# Shaping a nanobody against a Microbotryum protein

A phenylalanine sits in a helical stretch of this target, its oily ring just ahead of an aspartate and two glutamates. The target is BZ3500_MvSof-1268-A1-R1_Chr1-3g01718, a protein from the fungus Microbotryum, and the sequence used here may be just one of its domains.

Target sequence: MLMGSLDCLSHGLKLPATAQLVYCSGQIHSENGPGGTVVVQGSTADKTKMIIGNLEKVLKAGGSSLTQLVKVNIYITSFDFFGEMNEIYNELIPNPKPPRTCVCVKDLPFGAQIEIECTGWTED

The binder was a nanobody of 116 residues.

Starting sequence: QVQLQESGGGLVQPGGSLRLSCAASGDISGFLLLGWYRQSPGKQRELVATIAKSGKTFHVYSVKGRFTISRENAKNAWYLQMNSLKPEDTGVYYCHALDEDFEDSWGQGTQVTVSS

Predicted starting complex, target first:
């Protein structure tokens, strides 16, 4: 059950006792190579798309999907990125939107500007 | 938590302009993010524009080039200049602030109606 909403979030969600949870590690806009992990260049929009795409892969591997989100946590290093990030988020995350937190932090791994973590649900 | 009050809404013809103002009851200079949202009948409240503490602005695609957010810290206020208004811009406009303690504040809303 979803509890109140904005276009980017619901205030809460209640699950049946039979639901299983899929906990996803946070994703940043990076790739691994021979020299280690580096963040990719590009717009805030491109970085957000990459991050959400990576979360979708993890959710699907766990039998969940972007339509089965329980909670999303967003970490940005500056609110300069909020509007553009939020626009892409609203485009890619299906309605109804899950509960969400967004906070500004001092630093993220590898100098990333955005990190998103989520928890999904499934009934299988 | 500050109190926010919108003003400047009204009825306007397509192609017209309005300037919305948000007045805060306290100092906004340290606020992390200021914004404007809108809600059309039967829809959820959606983001329109933001201005960060750094002065960096963002406008959603549907209003980019037509709307401009600005802030005036000395007056504890921020604004939305709305030009080239279209019927689809009709809705209740809410100002929003995120303070240094990550507390959200919302105004009560002001009606903007664009009709011929």
């Amino acid at each position: 059950m979803l509890m109140g909403s904005l276009d980017c979030l619901s205030h809460g969600l209640k699950l049946p006792a039979t639901a299983q949870l899929v906990y996803c590690s946070g994703q940043i806009h990076s790739e691994n190579g021979p020299g280690g992990t580096v963040v990719v260049q590009g717009s805030t929009a491109d970085k957000t798309k990459m991050i959400i795409g990576n979360l979708e892969k993890v959710l699907k591997a766990g039998g969940s999907s972007l339509t089965q989100l329980v909670k999303v946590n967003i970490y940005i290093t500056s609110f300069d990125f909020f509007g553009e990030m939020n626009e892409i988020y609203n485009e890619l995350i299906p309605n109804p939107k899950p509960p969400r937190t967004c906070v500004c932090v001092k630093d993220l791994p590898f100098g990333a500007q955005i990190e998103i973590e989520c928890t999904g649900w499934t009934e299988d | 938590q500050v109190q926010l009050q919108e003003s400047g809404g009204g009825l306007v013809q397509p192609g017209g302009s309005l300037r919305l103002s948000c007045a805060a009851s306290g100092d906004i200079s340290g606020f992390l993010l200021l914004g404007w949202y809108r809600q059309s009948p039967g829809k959820q409240r959606e983001l329109v524009a933001t201005i960060a503490k750094s002065g960096k602005t963002f406008h959603v695609y549907s209003v980019k080039g037509r709307f401009t957010i600005s802030r005036e810290n000395a007056k504890n206020a921020w604004y939305l200049q709305m030009n080239s208004l279209k019927p689809e811009d009709t809705g209740v406009y809410y100002c929003h602030a995120l303070d240094e303690d990550f507390e959200d504040s919302w105004g009560q809303g002001t009606q903007v109606t664009v009709s011929s």

Nothing was tested at the bench: all structures and effects on binding are model predictions. A script chose each change and applied it to the current lead, the best design up to that point. Residues are numbered sequentially along each chain, without an antibody numbering scheme. At the outset, the model could not place the nanobody on the target with confidence.

## 1. Lysine 53 to arginine

Changing the binder's lysine 53 to arginine, in the CDR2 loop, was expected to reduce affinity. Arginine keeps the positive charge but spreads it over a broader, flatter group. Neither version had a reliable pose, so no contact could explain the drop. The starting design remained the current lead.

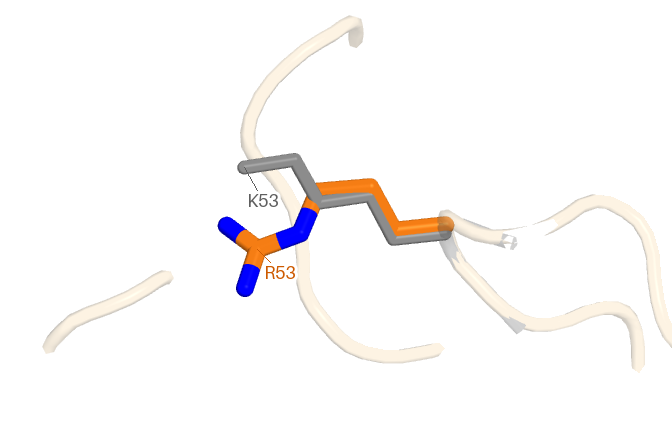
Lysine 53 to arginine, with the old binder laid onto the new pose: the old side chain is gray, the new one orange, and target residues, blue in these close-ups, are too distant to appear. Only one of the repeated predictions is pictured each time, with dashes for its possible hydrogen bonds; the text goes by what most predictions agree on, which may be fewer bonds.

## 2. Leucine 32 to threonine

In CDR1, changing leucine 32 to threonine gave a design that was inferior by the score. Threonine is shorter and more polar than leucine. The binder's position stayed uncertain, leaving the cause unclear, and the change was dropped.

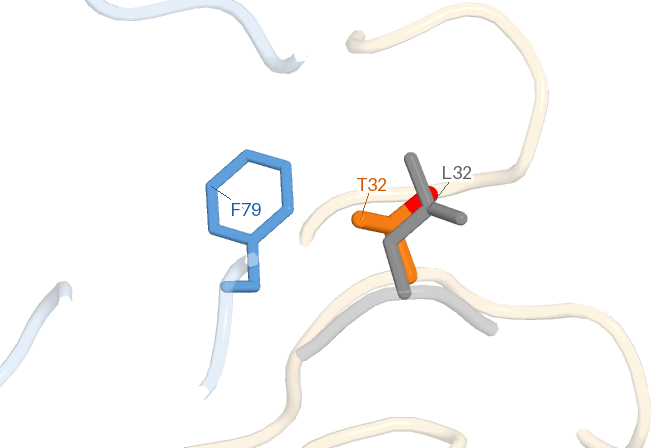
Leucine 32 to threonine, shown with the target's Phe79.

## 3. Lysine 53 to glutamine

Changing lysine 53 to glutamine was expected to reduce affinity. This removed the charge while keeping a long polar side chain, and again no dependable pose emerged. Since arginine had also lost ground, charge alone did not seem to explain the preference for lysine, which stayed.

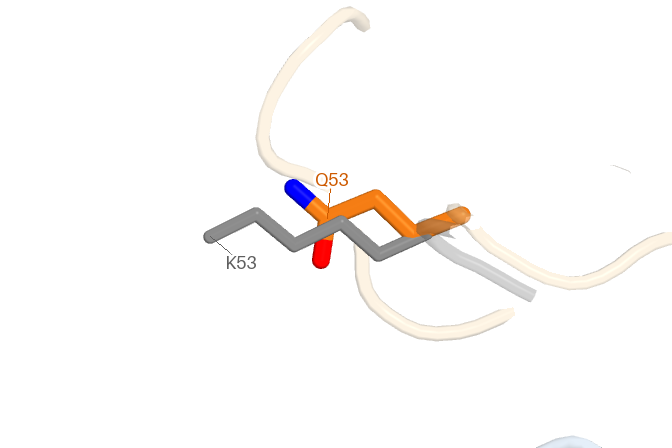
Lysine 53 to glutamine, with no target residue near enough to draw.

## 4. Leucine 98 to isoleucine

The change of leucine 98 to isoleucine, in CDR3, was expected to enhance affinity, and this design became the current lead. The model now settled on a pose, with the binder's Ile98 resting against the target's Phe79.

Isoleucine has the same atoms as leucine but branches closer to the backbone. That shape may have fitted the aromatic ring better or steadied the loop, though there was no trustworthy earlier pose to compare.

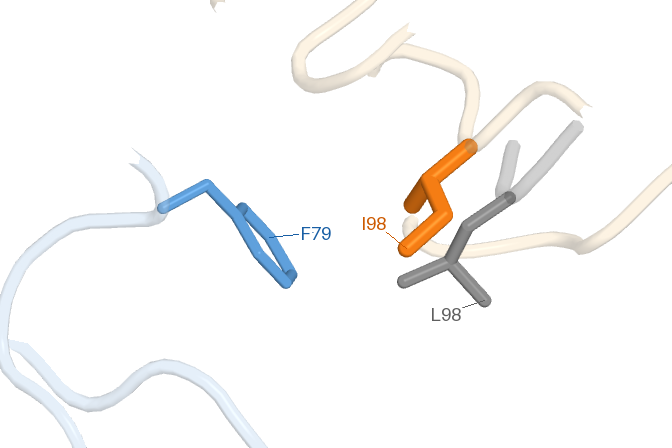
Leucine 98 to isoleucine, shown with the target's Phe79.

## 5. Threonine 50 to alanine

With threonine 50 changed to alanine in CDR2, the design was far inferior by the score. The binder's Thr50 had only grazed the target's Gly83, yet trimming it left the whole pose uncertain. So light a contact hardly explains the loss; threonine may also have supported neighboring binder residues. It was retained.

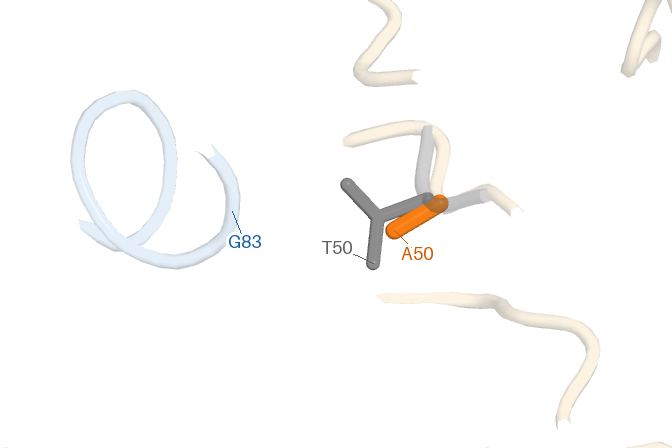
Threonine 50 to alanine, laid onto the earlier design's pose, with the target's Gly83.

## 6. Leucine 32 to glutamine

Changing leucine 32 to glutamine was expected to enhance affinity, making this the current lead. Both side chains lay against the target's Phe79. The new contact appeared elsewhere, between the binder's framework residue Trp106 and the target's Leu6.

Glutamine can lay its methylene groups against a ring while offering a polar tip to water, which may have let the binder settle slightly differently. The shorter threonine had fared worse here, albeit in the starting design, so reach probably mattered as well as polarity.

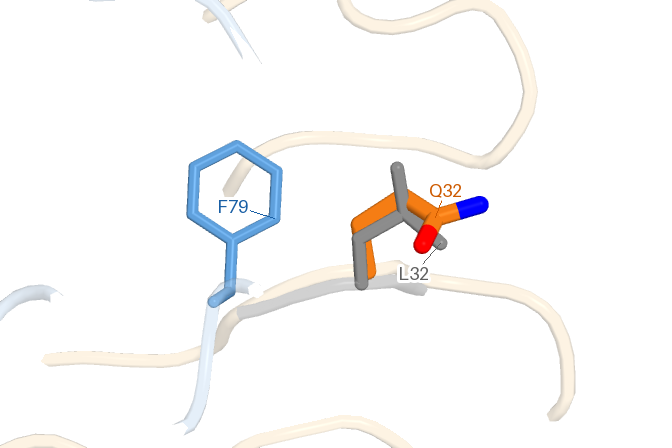
Leucine 32 to glutamine, shown with the target's Phe79.

## 7. Phenylalanine 58 to isoleucine

A large drop in affinity was expected from changing phenylalanine 58 to isoleucine. In the current lead, this CDR2 ring lay across Gly83, Glu84 and Glu87 of the target's helix. With isoleucine, the model could no longer place the binder reliably.

Glycine has no side chain, so it leaves a shallow patch that a flat ring can cover. A branched side chain probably could not do the same. Phe58 stayed.

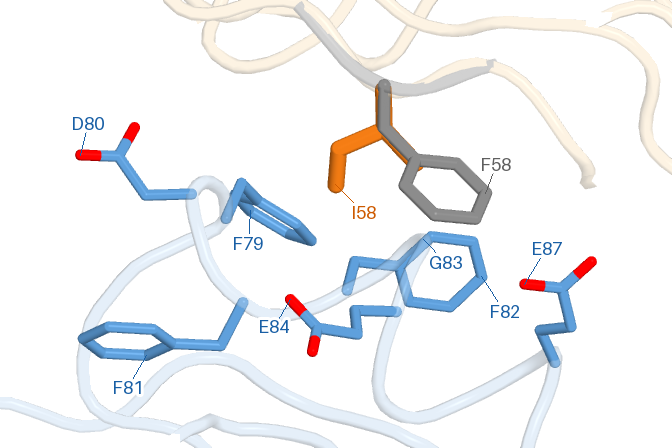
Phenylalanine 58 to isoleucine, laid onto the earlier design's pose, with target residues including Gly83, Glu84 and Glu87.

## 8. Leucine 33 to phenylalanine

Changing leucine 33 to phenylalanine, in CDR1, made the design far inferior by the score. The binder's Leu33 had nestled against the target's Phe79 and Phe82, and the variant had no convincing pose. Another ring might seem a natural partner for those two, but it was probably too bulky or rigid for the space. The change was discarded.

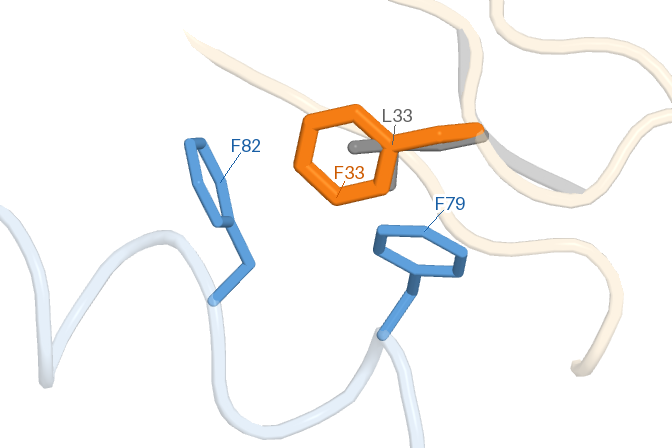
Leucine 33 to phenylalanine, laid onto the earlier design's pose, with the target's Phe79 and Phe82.

## 9. Phenylalanine 58 to leucine

The change of phenylalanine 58 to leucine was expected to reduce affinity sharply. The ring's contacts with the target's Gly83, Glu84 and Glu87 gave way to an uncertain pose, as they had with isoleucine. Hydrophobicity alone appeared insufficient on this part of the helix, and the current lead kept its phenylalanine.

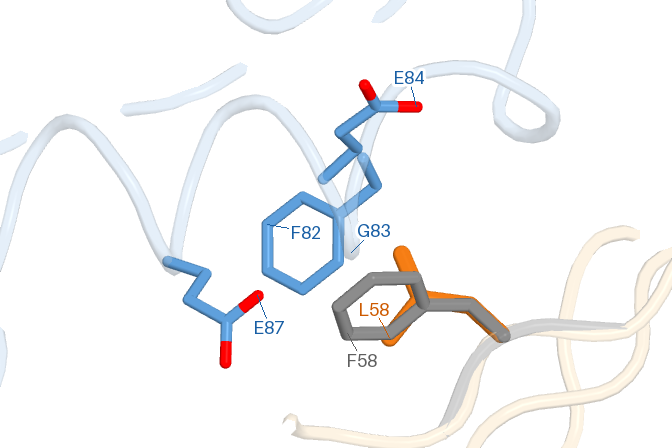
Phenylalanine 58 to leucine, laid onto the earlier design's pose, with the target's Phe82, Gly83, Glu84 and Glu87.

## 10. Serine 54 to lysine

Changing serine 54 to lysine in CDR2 gave a design far inferior by the score. The binder's Ser54 had formed a hydrogen bond with the target's Asp80; with lysine, no reliable pose remained. Opposite charges attract, but a long side chain probably could not reproduce the close approach of a small hydroxyl group. Serine was kept.

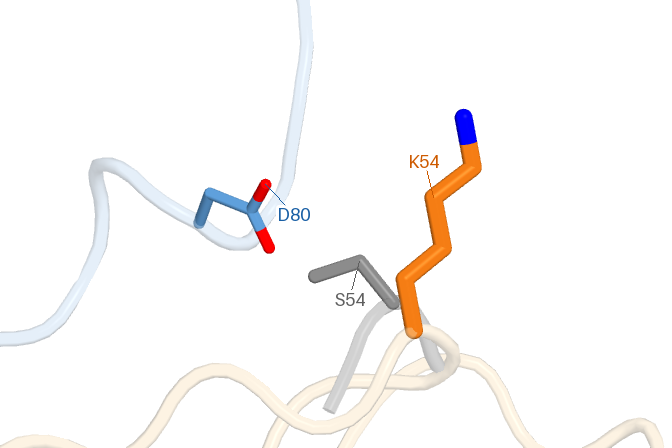
Serine 54 to lysine, shown with the target's Asp80.

## 11. Leucine 33 to tyrosine

Affinity was expected to fall steeply when leucine 33 was changed to tyrosine. Leucine's packing against the target's Phe79 and Phe82 was again replaced by an unresolved pose. Both aromatic replacements had now fared badly, suggesting that the shared ring, more than tyrosine's hydroxyl, was the difficulty. Leu33 remained.

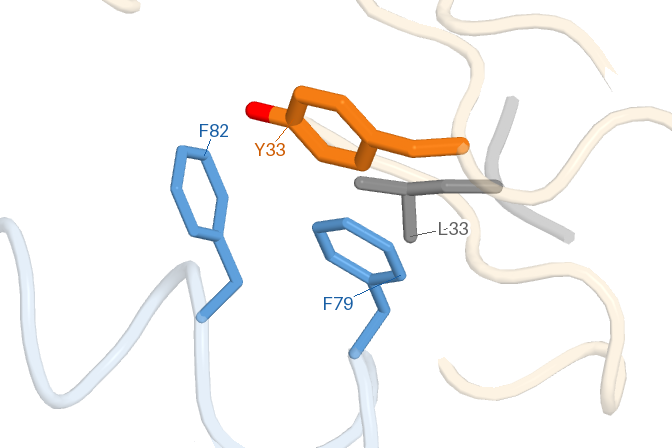
Leucine 33 to tyrosine, shown with the target's Phe79 and Phe82.

## 12. Phenylalanine 102 to glutamine

Changing phenylalanine 102 to glutamine, in CDR3, produced a design superior by the score, which became the current lead. The binder's Phe102 had packed only against the target's Phe79. Glutamine preserved that contact, also touched the target's Cys104 on a strand, and formed a hydrogen bond with its backbone.

An amide can pair with backbone groups in a way that a phenyl ring cannot. Adding that bond while keeping the packing probably explained the gain.

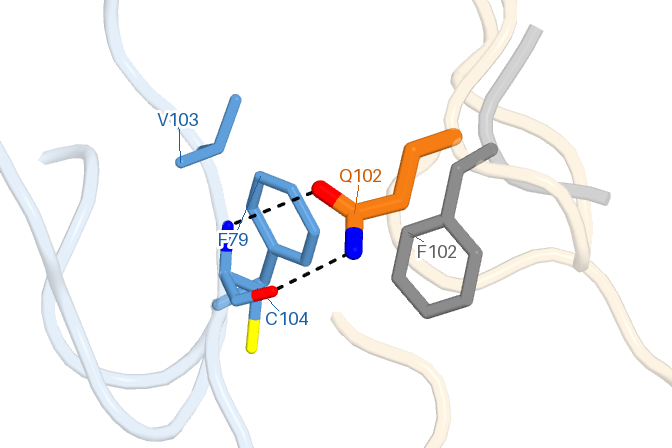
Phenylalanine 102 to glutamine, shown with the target's Phe79, Val103 and Cys104.

## 13. Glutamine 102 to threonine

Changing glutamine 102 to threonine was expected to reduce affinity. Glutamine's contacts with the target's Phe79 and Cys104 disappeared, including the backbone hydrogen bond, and threonine found no lasting partner. It can form hydrogen bonds too, but was presumably too short to span the gap. Gln102 was carried forward.

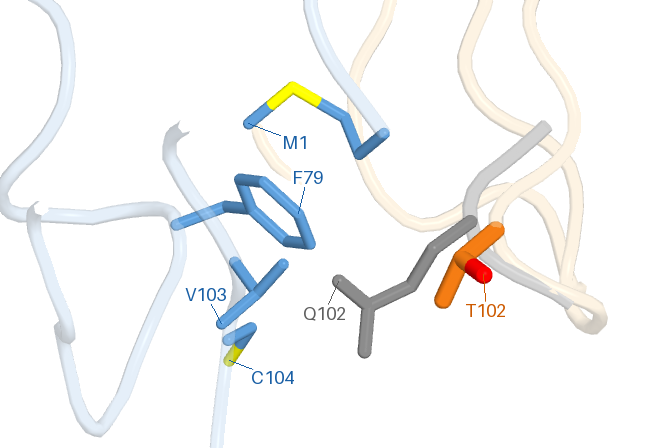
Glutamine 102 to threonine, shown with the target's Met1, Phe79, Val103 and Cys104.

## 14. Phenylalanine 58 to serine

With phenylalanine 58 changed to serine, the design was inferior by the score and was set aside. Serine still touched the target's Gly83 but no longer reached Glu84 or Glu87. Elsewhere, the binder's Glu46 came to lie against the target's Asp7, and its Val60 against Glu87, while its Arg45 lost a backbone hydrogen bond to the target's Ser5.

The binder seemed to shift without recovering what the ring had supplied. Unlike isoleucine and leucine, serine kept a pose, but it was tried in a later lead, so the comparison is imperfect.

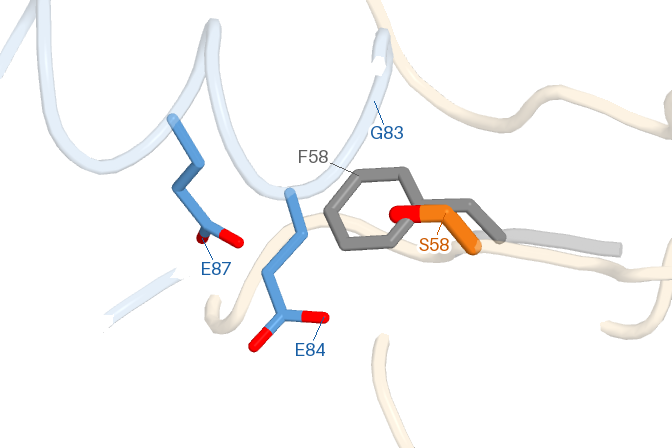
Phenylalanine 58 to serine, shown with the target's Gly83, Glu84 and Glu87.

## 15. Glycine 30 to aspartate

Changing glycine 30 to aspartate in CDR1 left the expected affinity about the same. Neither residue made a persistent contact with the target, so the added negative charge apparently had little to attract or repel. The current lead kept glycine.

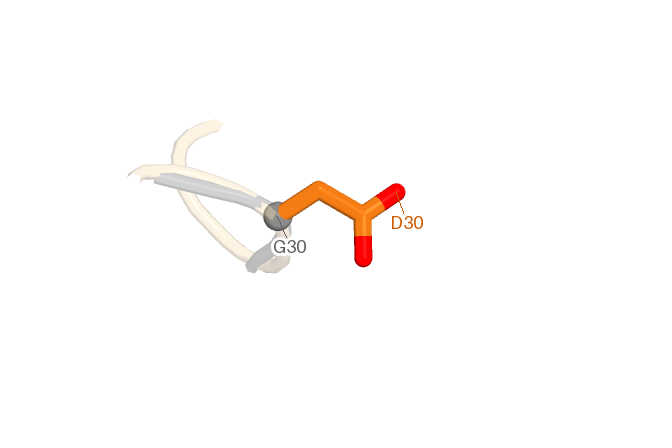
Glycine 30 to aspartate, with no target residue within drawing range.

## 16. Threonine 57 to isoleucine

The change of threonine 57 to isoleucine, in CDR2, gave a design roughly equal by the score. Although it neighbors the binder's Phe58, this position had no stable target contact before or after. The extra hydrophobic surface seemed to go unused, and the change was not adopted.

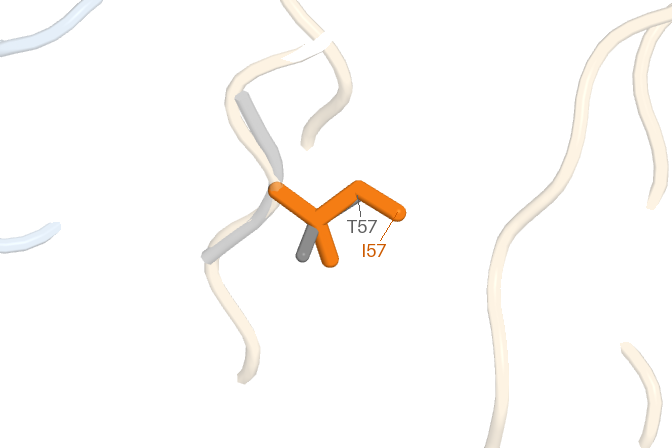
Threonine 57 to isoleucine, with no target residue close enough to show.

## 17. Threonine 50 to lysine

Changing threonine 50 to lysine was expected to reduce affinity greatly. Threonine's faint touch on the target's Gly83 was lost along with any dependable pose. Both a smaller residue and a longer, charged one had now fared badly here. That suggests a need for threonine's particular size or shape, although its contacts alone did not show why. Thr50 stayed.

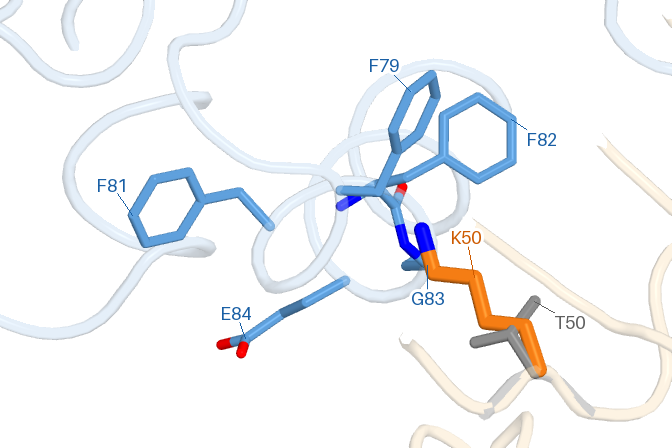
Threonine 50 to lysine, laid onto the earlier design's pose, with the target's Phe79, Phe81, Phe82, Gly83 and Glu84.

## What this target wants from a binder

The best design was design 12, which carried three changes: leucine 98 to isoleucine, leucine 32 to glutamine and phenylalanine 102 to glutamine. It was far superior to the start by the score, and its interface was predicted with confidence.

Final sequence: QVQLQESGGGLVQPGGSLRLSCAASGDISGFQLLGWYRQSPGKQRELVATIAKSGKTFHVYSVKGRFTISRENAKNAWYLQMNSLKPEDTGVYYCHAIDEDQEDSWGQGTQVTVSS

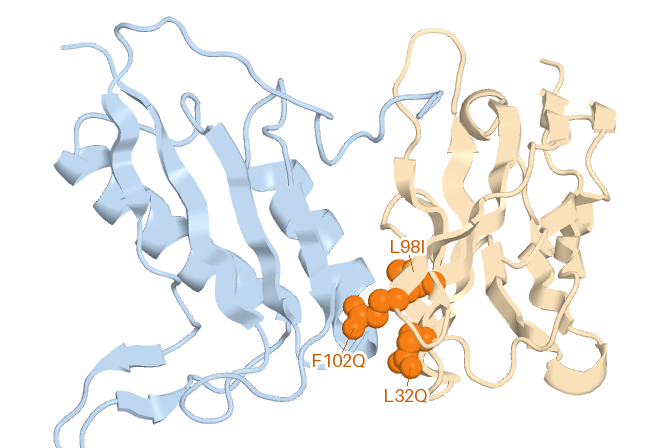
The final complex, with the target in pale blue, the binder in pale orange and side chains that differ from the start as orange spheres.

The predictions favored surrounding the target's Phe79 with medium-sized, nonaromatic side chains: the binder's Gln32, Leu33, Ile98 and Gln102. Leu33 also met the target's Phe82, while Gln102 was long enough to hydrogen-bond to the backbone of its Cys104.

Along the target's helix, they favored a flat ring at binder position 58 to cover Gly83, Glu84 and Glu87, threonine at position 50, and a small hydrogen-bonding serine at position 54 facing Asp80. The binder's Ala52 and Lys56 also packed against that aspartate, and its Tyr61 made a backbone hydrogen bond to Glu87.

The nanobody's framework supplied another patch. Its Tyr37, Gln44, Arg45 and Trp106 gathered around the target's Leu6, with Gln44 and Arg45 hydrogen-bonding to the loop from Ser5 to Asp7. The binder's Glu46 sat near the like-charged Asp7. None of these framework positions was varied, so their preferences remain untested.

The predictions argued against aromatic rings at binder position 33, threonine at 32 or 102, giving up the ring at 58, and putting lysine at 50 or 54 despite the acidic surface nearby. Above all, they favored side chains with the right shape and reach for their patch of the target.